Side-chain replacements in a minibinder for ferrous iron transport protein A

The target was ferrous iron transport protein A from Comamonadaceae, or possibly one domain of it: MTLDQWPSHVPARVRELARPSSQDLRDLVLRLTEIGFVPGEVVHIMATGLLGREPLAVRLGHTTFALRQREAQLVDVEALDAGVAGPGREWP

The starting design was a helical minibinder of 69 residues: MSLREEVLRKMREFEELARRVPPSPPILEYGEILREIALNSIRMGDVLGLEYVLEEYEEIIEAIRRASQ

Predicted complex (target, then binder):
């Protein structure tokens, strides 16, 4: 599931970035990598633009970044395993 | 003028305008989020983040001005 489809305020873990198929997508993937969207990082959507769905304000660790929908679509995410049924949670 | 300087100028413009013409709570909250992103983007060298924030500051400044007329 991509980050843009993930529910707001729900933490997720970055699984991988999409493989870029064009120069435009390569530049976006490079930006995402440089600001820290790498496998294992915990992210959540804090907010969206006032009247629309973008930009998304995304918390990555302790830092907040702005993404557009097409950038969030490049981030594949997964649920945190620790929240399934365990009595304790271990987050990174 | 650099992109970083443009963003900082718009941030100051929004803050000054908001003091004189207080906007709705949702606009104020969004402005606080934009400020955090702007400062992070400057620190990280995130050029696209700066571009997005500049556009958003321009939009919320315009929204305040239209609502005040």
């Amino acid at each position: 599931m991509t980050l843009d489809q993930w529910p707001s305020h729900v933490p997720a873990r970055v699984r991988e970035l999409a493989r870029p198929s064009s120069q435009d997508l390569r530049d976006l993937v490079l930006r995402l990598t440089e600001i820290g969207f790498v496998p294992g990082e915990v992210v959540h959507i804090m907010a969206t633009g006032l009247l629309g769905r973008e930009p998304l304000a995304v918390r990555l660790g302790h830092t907040t970044f702005a993404l557009r929908q097409r950038e969030a679509q490049l981030v594949d995410v997964e649920a945190l395993d620790a929240g399934v049924a365990g009595p304790g949670r271990e987050w990174p | 003028m650099s992109l970083r300087e443009e963003v900082l100028r718009k941030m100051r413009e929004f803050e000054e305008l908001a003091r004189r013409v207080p906007p709705s709570p949702p606009i104020l909250e969004y402005g606080e989020i934009l400020r955090e992103i702007a400062l992070n983007s400057i620190r990280m060298g995130d050029v696209l983040g700066l571009e997005y924030v500049l556009e958003e500051y321009e939009e919320i400044i315009e929204a305040i001005r239209r609502a005040s007329q």

The site on the target combined strands carrying M46 to T48, A57, R59 and T63 to L67, loops containing G49 to L51, P55 and R68, and helices contributing R31, I35 and E71. All structures here were computed, and every change in binding was a prediction rather than a measurement.

The binder met this surface with its second and third helices. From the second, I37 lay against the target's A57, T64, F65 and A66, with Y30, E36, N40 and M44 also making contact. The third supplied L48, Y52, E55, E56 and I60. Binder residues E36, D46 and E55 formed salt bridges with the target's R59, R31 and R68, respectively. Each trial altered the running best, at first the starting design, and was compared with it.

Trial 1. Y30->N, in the binder's second helix, gave about as good a predicted binder and was not kept. The tyrosine had rested on the target's G49 and L50, whereas the smaller asparagine only grazed that loop. Binder E56 gained contact with target G49 and a hydrogen bond to the backbone of target L50, while binder N40 lost its hydrogen bond to the backbone of target T64. These changes may have offset one another.

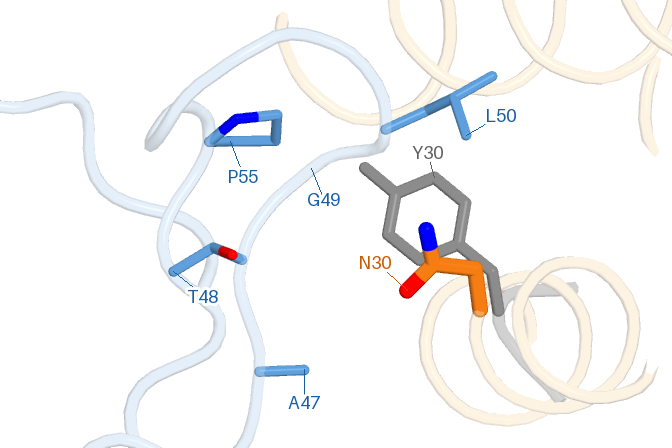
Y30->N near target T48, G49 and L50, with the old side chain in gray, the new one in orange and target residues in blue. Throughout, dashed lines are the polar contacts of just the one model drawn; a bond that most other predictions lack is treated as absent in the text.

Trial 2. L50->A, in the binder's third helix, produced a better predicted binder, which became the running best. Neither side chain held a steady contact with the target. Elsewhere, binder I27 and E59 settled against the target's L50 and L51, respectively. The smaller residue may have let the helices sit differently, but any benefit was indirect.

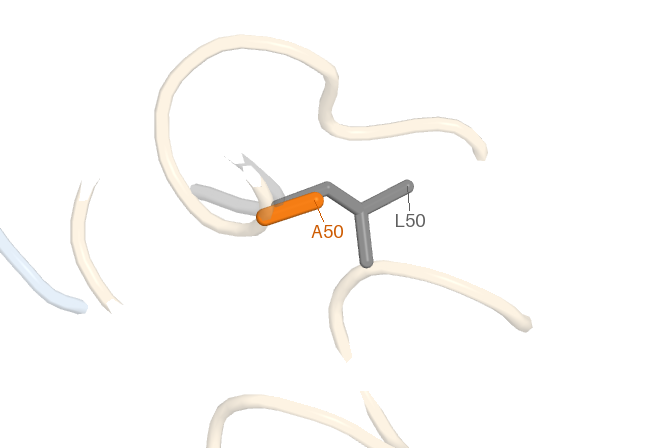
L50->A in the binder, with no target residue close enough to be drawn.

Trial 3. With Y52->L, in the third helix, the design was a poorer predicted binder, so tyrosine stayed. Its ring had lain along the target's A66, L67, R68 and E71, and it had hydrogen-bonded to E71. Leucine kept the contacts with A66 to R68 and added P55, but no longer reached E71. Binder E59 also left target L51. The position probably benefited from tyrosine's combination of a broad nonpolar face and a polar tip.

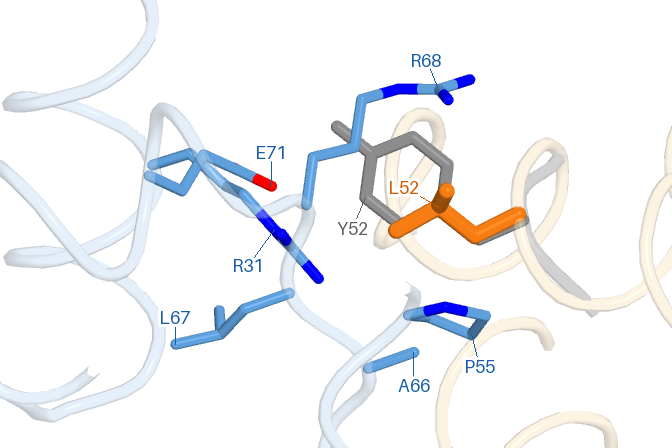
Y52->L beside target P55, A66, L67, R68 and E71.

Trial 4. M44->I + I60->V, in the second and third helices, made a far better predicted binder, and both replacements entered the running best. Methionine had packed against the target's F65, whereas isoleucine only brushed F65 and I35. Valine lightly touched target L50, with which I60 by then had no steady contact.

Binder Y30 shifted from the target's G49 and L50 to A47, and binder I27 left target L50. Binder I33 met target M46, and binder E56 hydrogen-bonded to the backbone of target L50. The smaller, beta-branched side chains may have allowed a better overall seating, though neither could be credited alone.

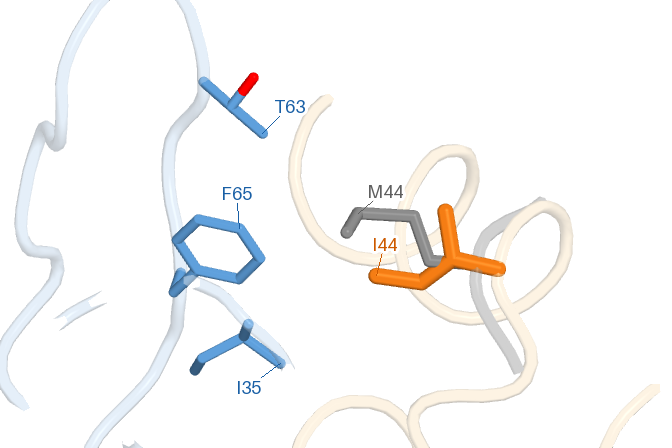
M44->I near target I35, T63 and F65.

Trial 5. R9->E, in the first helix, left the design neither a better nor a poorer predicted binder, and arginine was retained. Neither residue had a steady contact with the target, which probably explained why even a reversal of charge mattered so little.

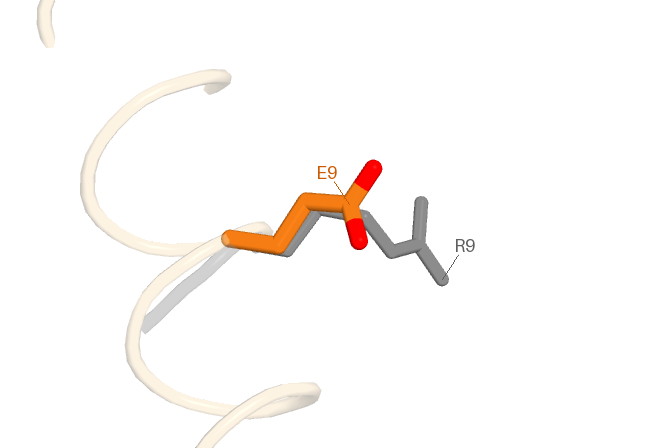
R9->E, with no target residue near enough to appear.

Trial 6. A poorer predicted binder came from I33->T, in the second helix, and it was set aside. Isoleucine had packed against the target's M46, while threonine made only glancing contact with target A57 and T64. Both side chains are beta-branched, but threonine is smaller and polar, so the likely cost was lost hydrophobic contact with the methionine.

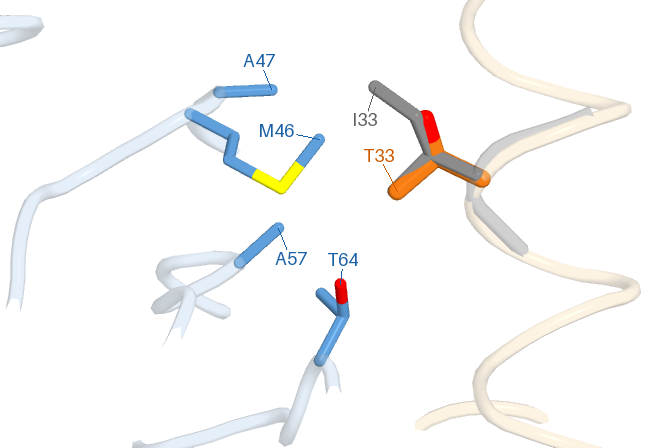
I33->T among target M46, A47, A57 and T64.

Trial 7. Y30->F + E36->K, both in the second helix, yielded a far poorer predicted binder, and neither was kept. Phenylalanine preserved the contact with target A47 and added G49, while binder V60 settled onto target L50. Glutamate had formed a salt bridge with the target's R59 and a hydrogen bond to T64, but lysine found no steady partner. A positive charge near R59 was a plausible cause, although the pairing left each replacement's share unknown.

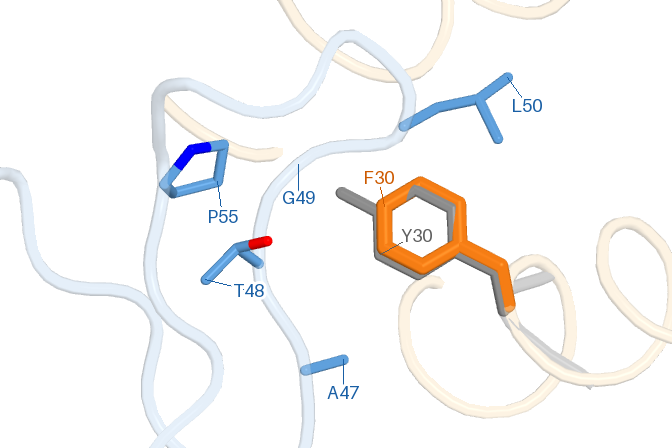
Y30->F beside target A47, T48, G49 and L50.

Trial 8. E56->D, in the third helix, resulted in a far poorer predicted binder and was dropped. Aspartate, shorter by a methylene group, still touched the target's P55 but lost the hydrogen bond to the backbone of target L50, forming a salt bridge with target R68 instead. Binder Y30 and V60 gained packing on target L50, and the backbone of binder Y52 hydrogen-bonded to R68. These additions did not compensate, suggesting that glutamate's reach toward the loop mattered more than charge alone.

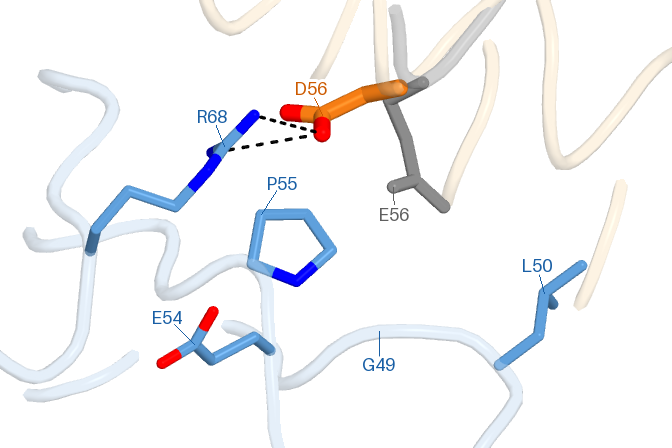
E56->D among target G49, L50, E54, P55 and R68.

Trial 9. After E36->I, the design was a far poorer predicted binder, and glutamate stayed. No reliable bound arrangement emerged, so the new contacts could not be read. Isoleucine could neither pair with the target's R59 nor hydrogen-bond to T64 through its side chain, suggesting that a nonpolar residue was ill suited to this polar patch.

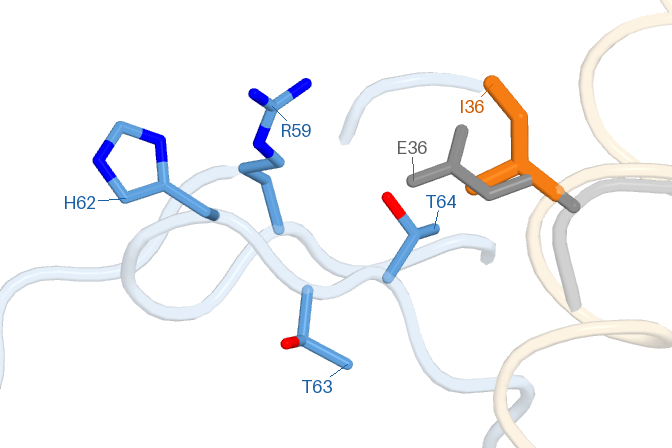
E36->I near target R59, H62, T63 and T64.

Trial 10. E36->D was an equally good predicted binder, or nearly so, and the running best stood. The shorter aspartate only skimmed the target's R59 and T64, without glutamate's salt bridge or hydrogen bond. Those particular bonds therefore seemed dispensable. A negative charge near R59 may have been enough, since electrostatic attraction persists beyond direct contact.

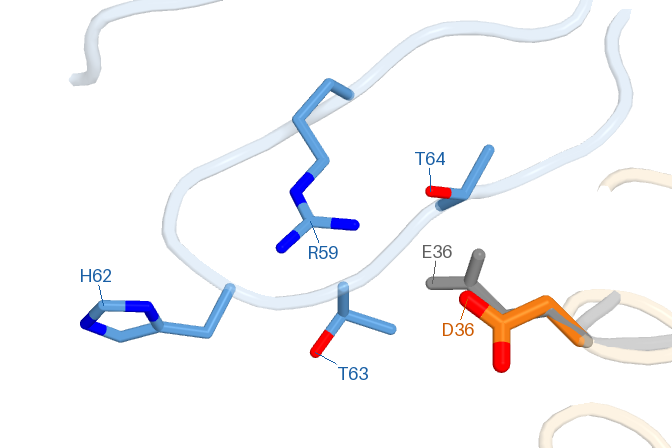
E36->D facing target R59, H62, T63 and T64.

Trial 11. E36->P gave a far poorer predicted binder and was discarded. Proline made no steady contact in place of glutamate's bonds to the target's R59 and T64. Binder I33 also left target M46, and binder E56 lost its hydrogen bond to target L50, although binder Y30 gained contact with that leucine. Besides removing the charge, proline may have distorted the second helix, as it lacks the backbone NH used in helical hydrogen bonds.

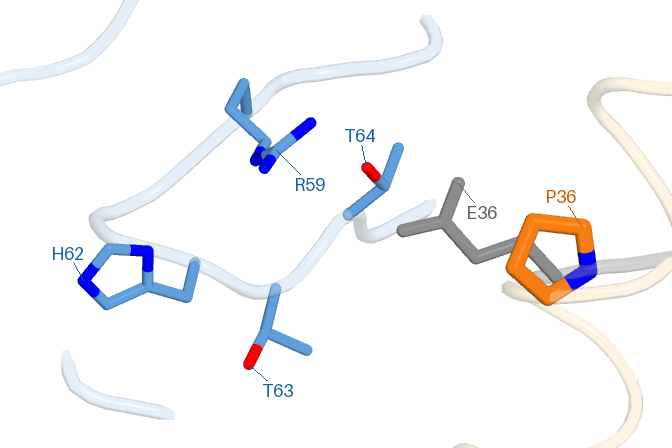
E36->P alongside target R59, H62, T63 and T64.

Trial 12. E36->R + I37->D, neighbors in the second helix, made a far poorer predicted binder, and both were rejected. The variant could not be placed on the target with confidence. Arginine put a like charge where glutamate had paired with target R59, and aspartate put a carboxylate where isoleucine had covered target A57, T64, F65 and A66. Charge repulsion, the cost of burying an acid, or both could have been responsible.

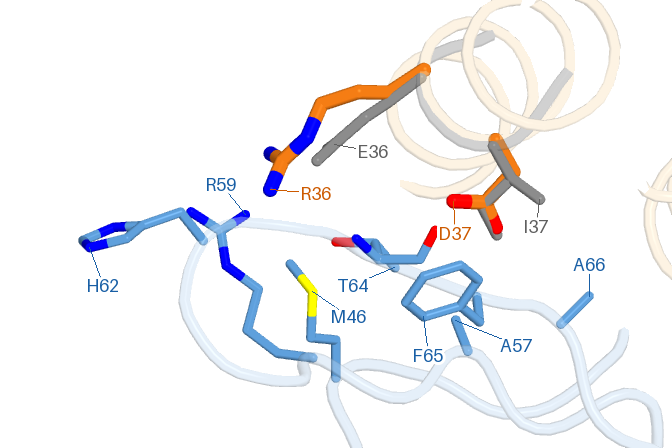
E36->R + I37->D laid onto the earlier design's pose, near target A57, R59, T64, F65 and A66.

Trial 13. I44->L, in the second helix, was a poorer predicted binder, so isoleucine remained. Leucine packed against the target's F65, which isoleucine had only brushed. Binder Y30 and D46 gained contact with target L50 and I35, respectively, and binder N40 regained its hydrogen bond to target T64. However, binder E56 lost its bond to the backbone of target L50. As with methionine, closer packing on F65 may have come at the expense of the fit elsewhere.

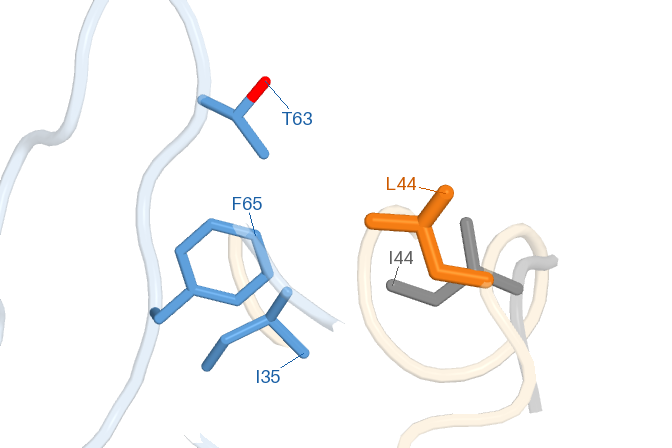
I44->L close to target I35, T63 and F65.

Trial 14. P25->D, in the loop before the second helix, produced a better predicted binder and was carried forward as the running best. Neither residue touched the target steadily, and the recorded interface changed only in that binder E56 gained contact with target G49. Altered loop flexibility or charge may have helped, but the contacts did not settle the reason.

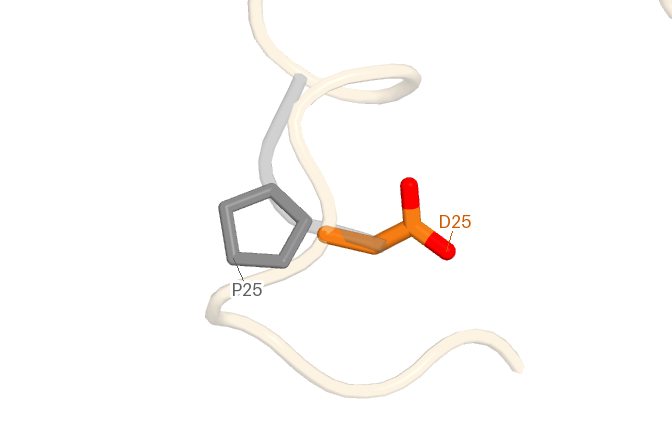
P25->D, with no target residue within drawing range.

Trial 15. With D46->L, in the loop between the second and third helices, the design became a far poorer predicted binder, and aspartate was kept. It had formed a salt bridge with the target's R31, whereas the leucine variant had no dependable bound structure. Losing that charge pair was a likely cause, though the binder's short loop may also have needed aspartate to hold its shape.

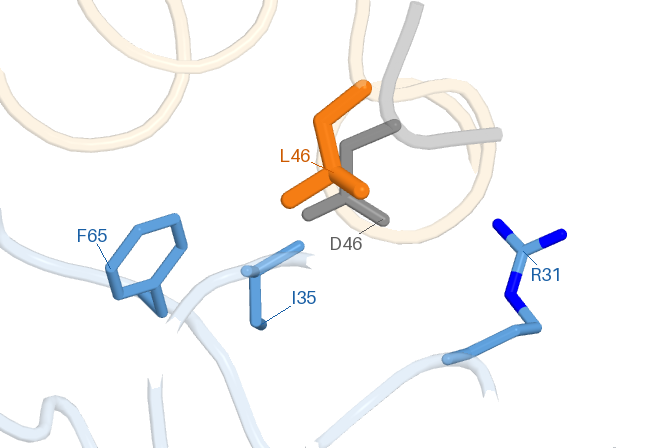
D46->L near target R31, I35 and F65.

Trial 16. I44->W + E55->Y, in the second and third helices, led to a far poorer predicted binder and went no further. Tryptophan lost even isoleucine's light contact with the target's I35 and F65. Tyrosine merely grazed target R68, with which glutamate had formed a salt bridge, while binder E36 gained packing on target T64. Excess bulk at position 44 and lost charge at position 55 were both plausible causes and could not be separated.

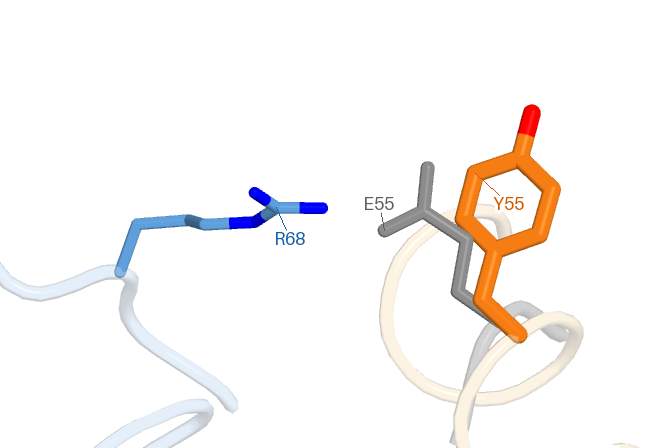
E55->Y next to target R68.

Trial 17. A far poorer predicted binder followed from V60->A, in the third helix, and valine stayed. Both residues only just reached the target's L50, so direct contact explained little. Binder Y30 moved from target A47 to L50, binder E56 left target G49, and binder E36 gained packing on target T64. Valine may have supplied enough bulk to hold its surroundings in place, where alanine was too small.

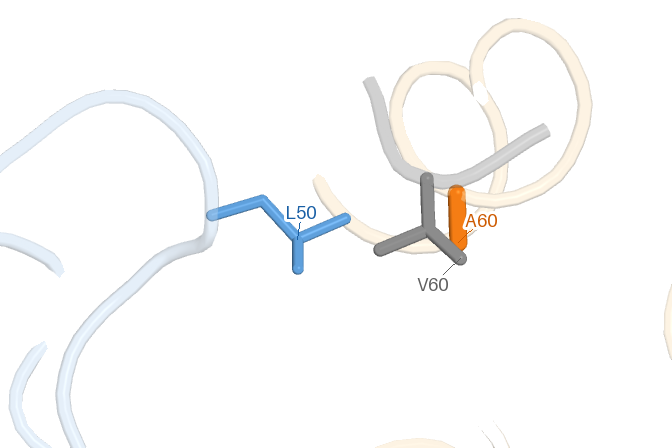
V60->A near target L50.

Trial 18. E55->D, in the third helix, gave a comparable predicted binder and was not adopted. Aspartate preserved the salt bridge with the target's R68. Unlike its neighbor at position 56, this residue tolerated shortening, perhaps because its partner was a long, flexible arginine rather than a backbone group.

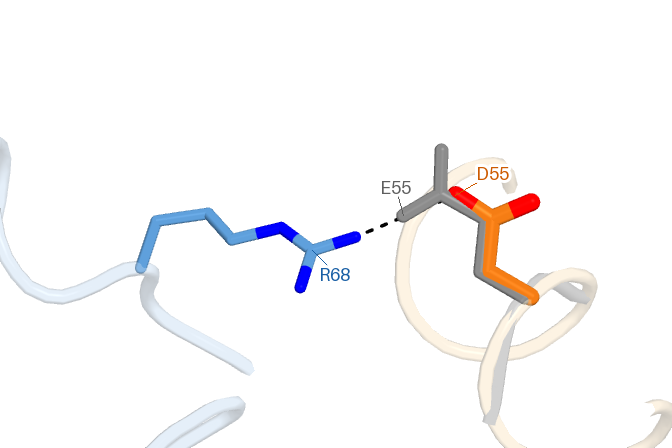
E55->D beside target R68.

The overall best was the design from trial 14, carrying P25->D + M44->I + L50->A + I60->V. It was a far better predicted binder than the starting design, and its interface was modelled with confidence. Its sequence was: MSLREEVLRKMREFEELARRVPPSDPILEYGEILREIALNSIRIGDVLGAEYVLEEYEEVIEAIRRASQ

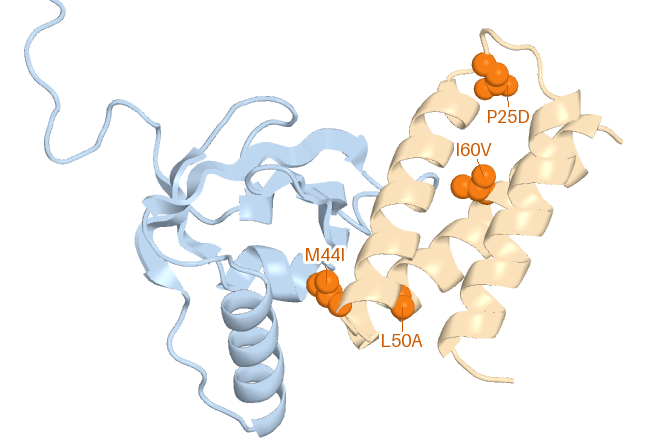
The whole final complex, with the target in pale blue, the binder in pale orange and the side chains that differ from the start as orange spheres.

Against this target, the predictions favored hydrophobic contact with the strands, supported by acids facing the arginines. Binder I33 covered target M46, and binder I37 covered target A57 and T64 to A66, although I37 was never replaced alone. Tyrosine suited binder position 52, lying along target A66 to R68 and bonding to E71. Binder L48 rested on target R31 but went untested, while Y30 lay on target A47 and had tolerated asparagine early on.

Binder positions 36, 46 and 55 carried acids opposite target R59, R31 and R68. Either glutamate or aspartate served at 36 and 55, whereas position 56 favored glutamate, long enough to reach the backbone of target L50. Alanine at 50, aspartate at 25, and isoleucine at 44 with valine at 60 improved predicted binding despite little or no direct contact.

The predictions argued against isoleucine or proline at 36, threonine at 33, leucine at 44, 46 or 52, aspartate at 56 and alanine at 60. Basic residues at 36 and aromatics at 44 and 55 also fared badly, though only in paired replacements. Additional contacts were not enough in themselves, since several variants gained them and were still poorer predicted binders.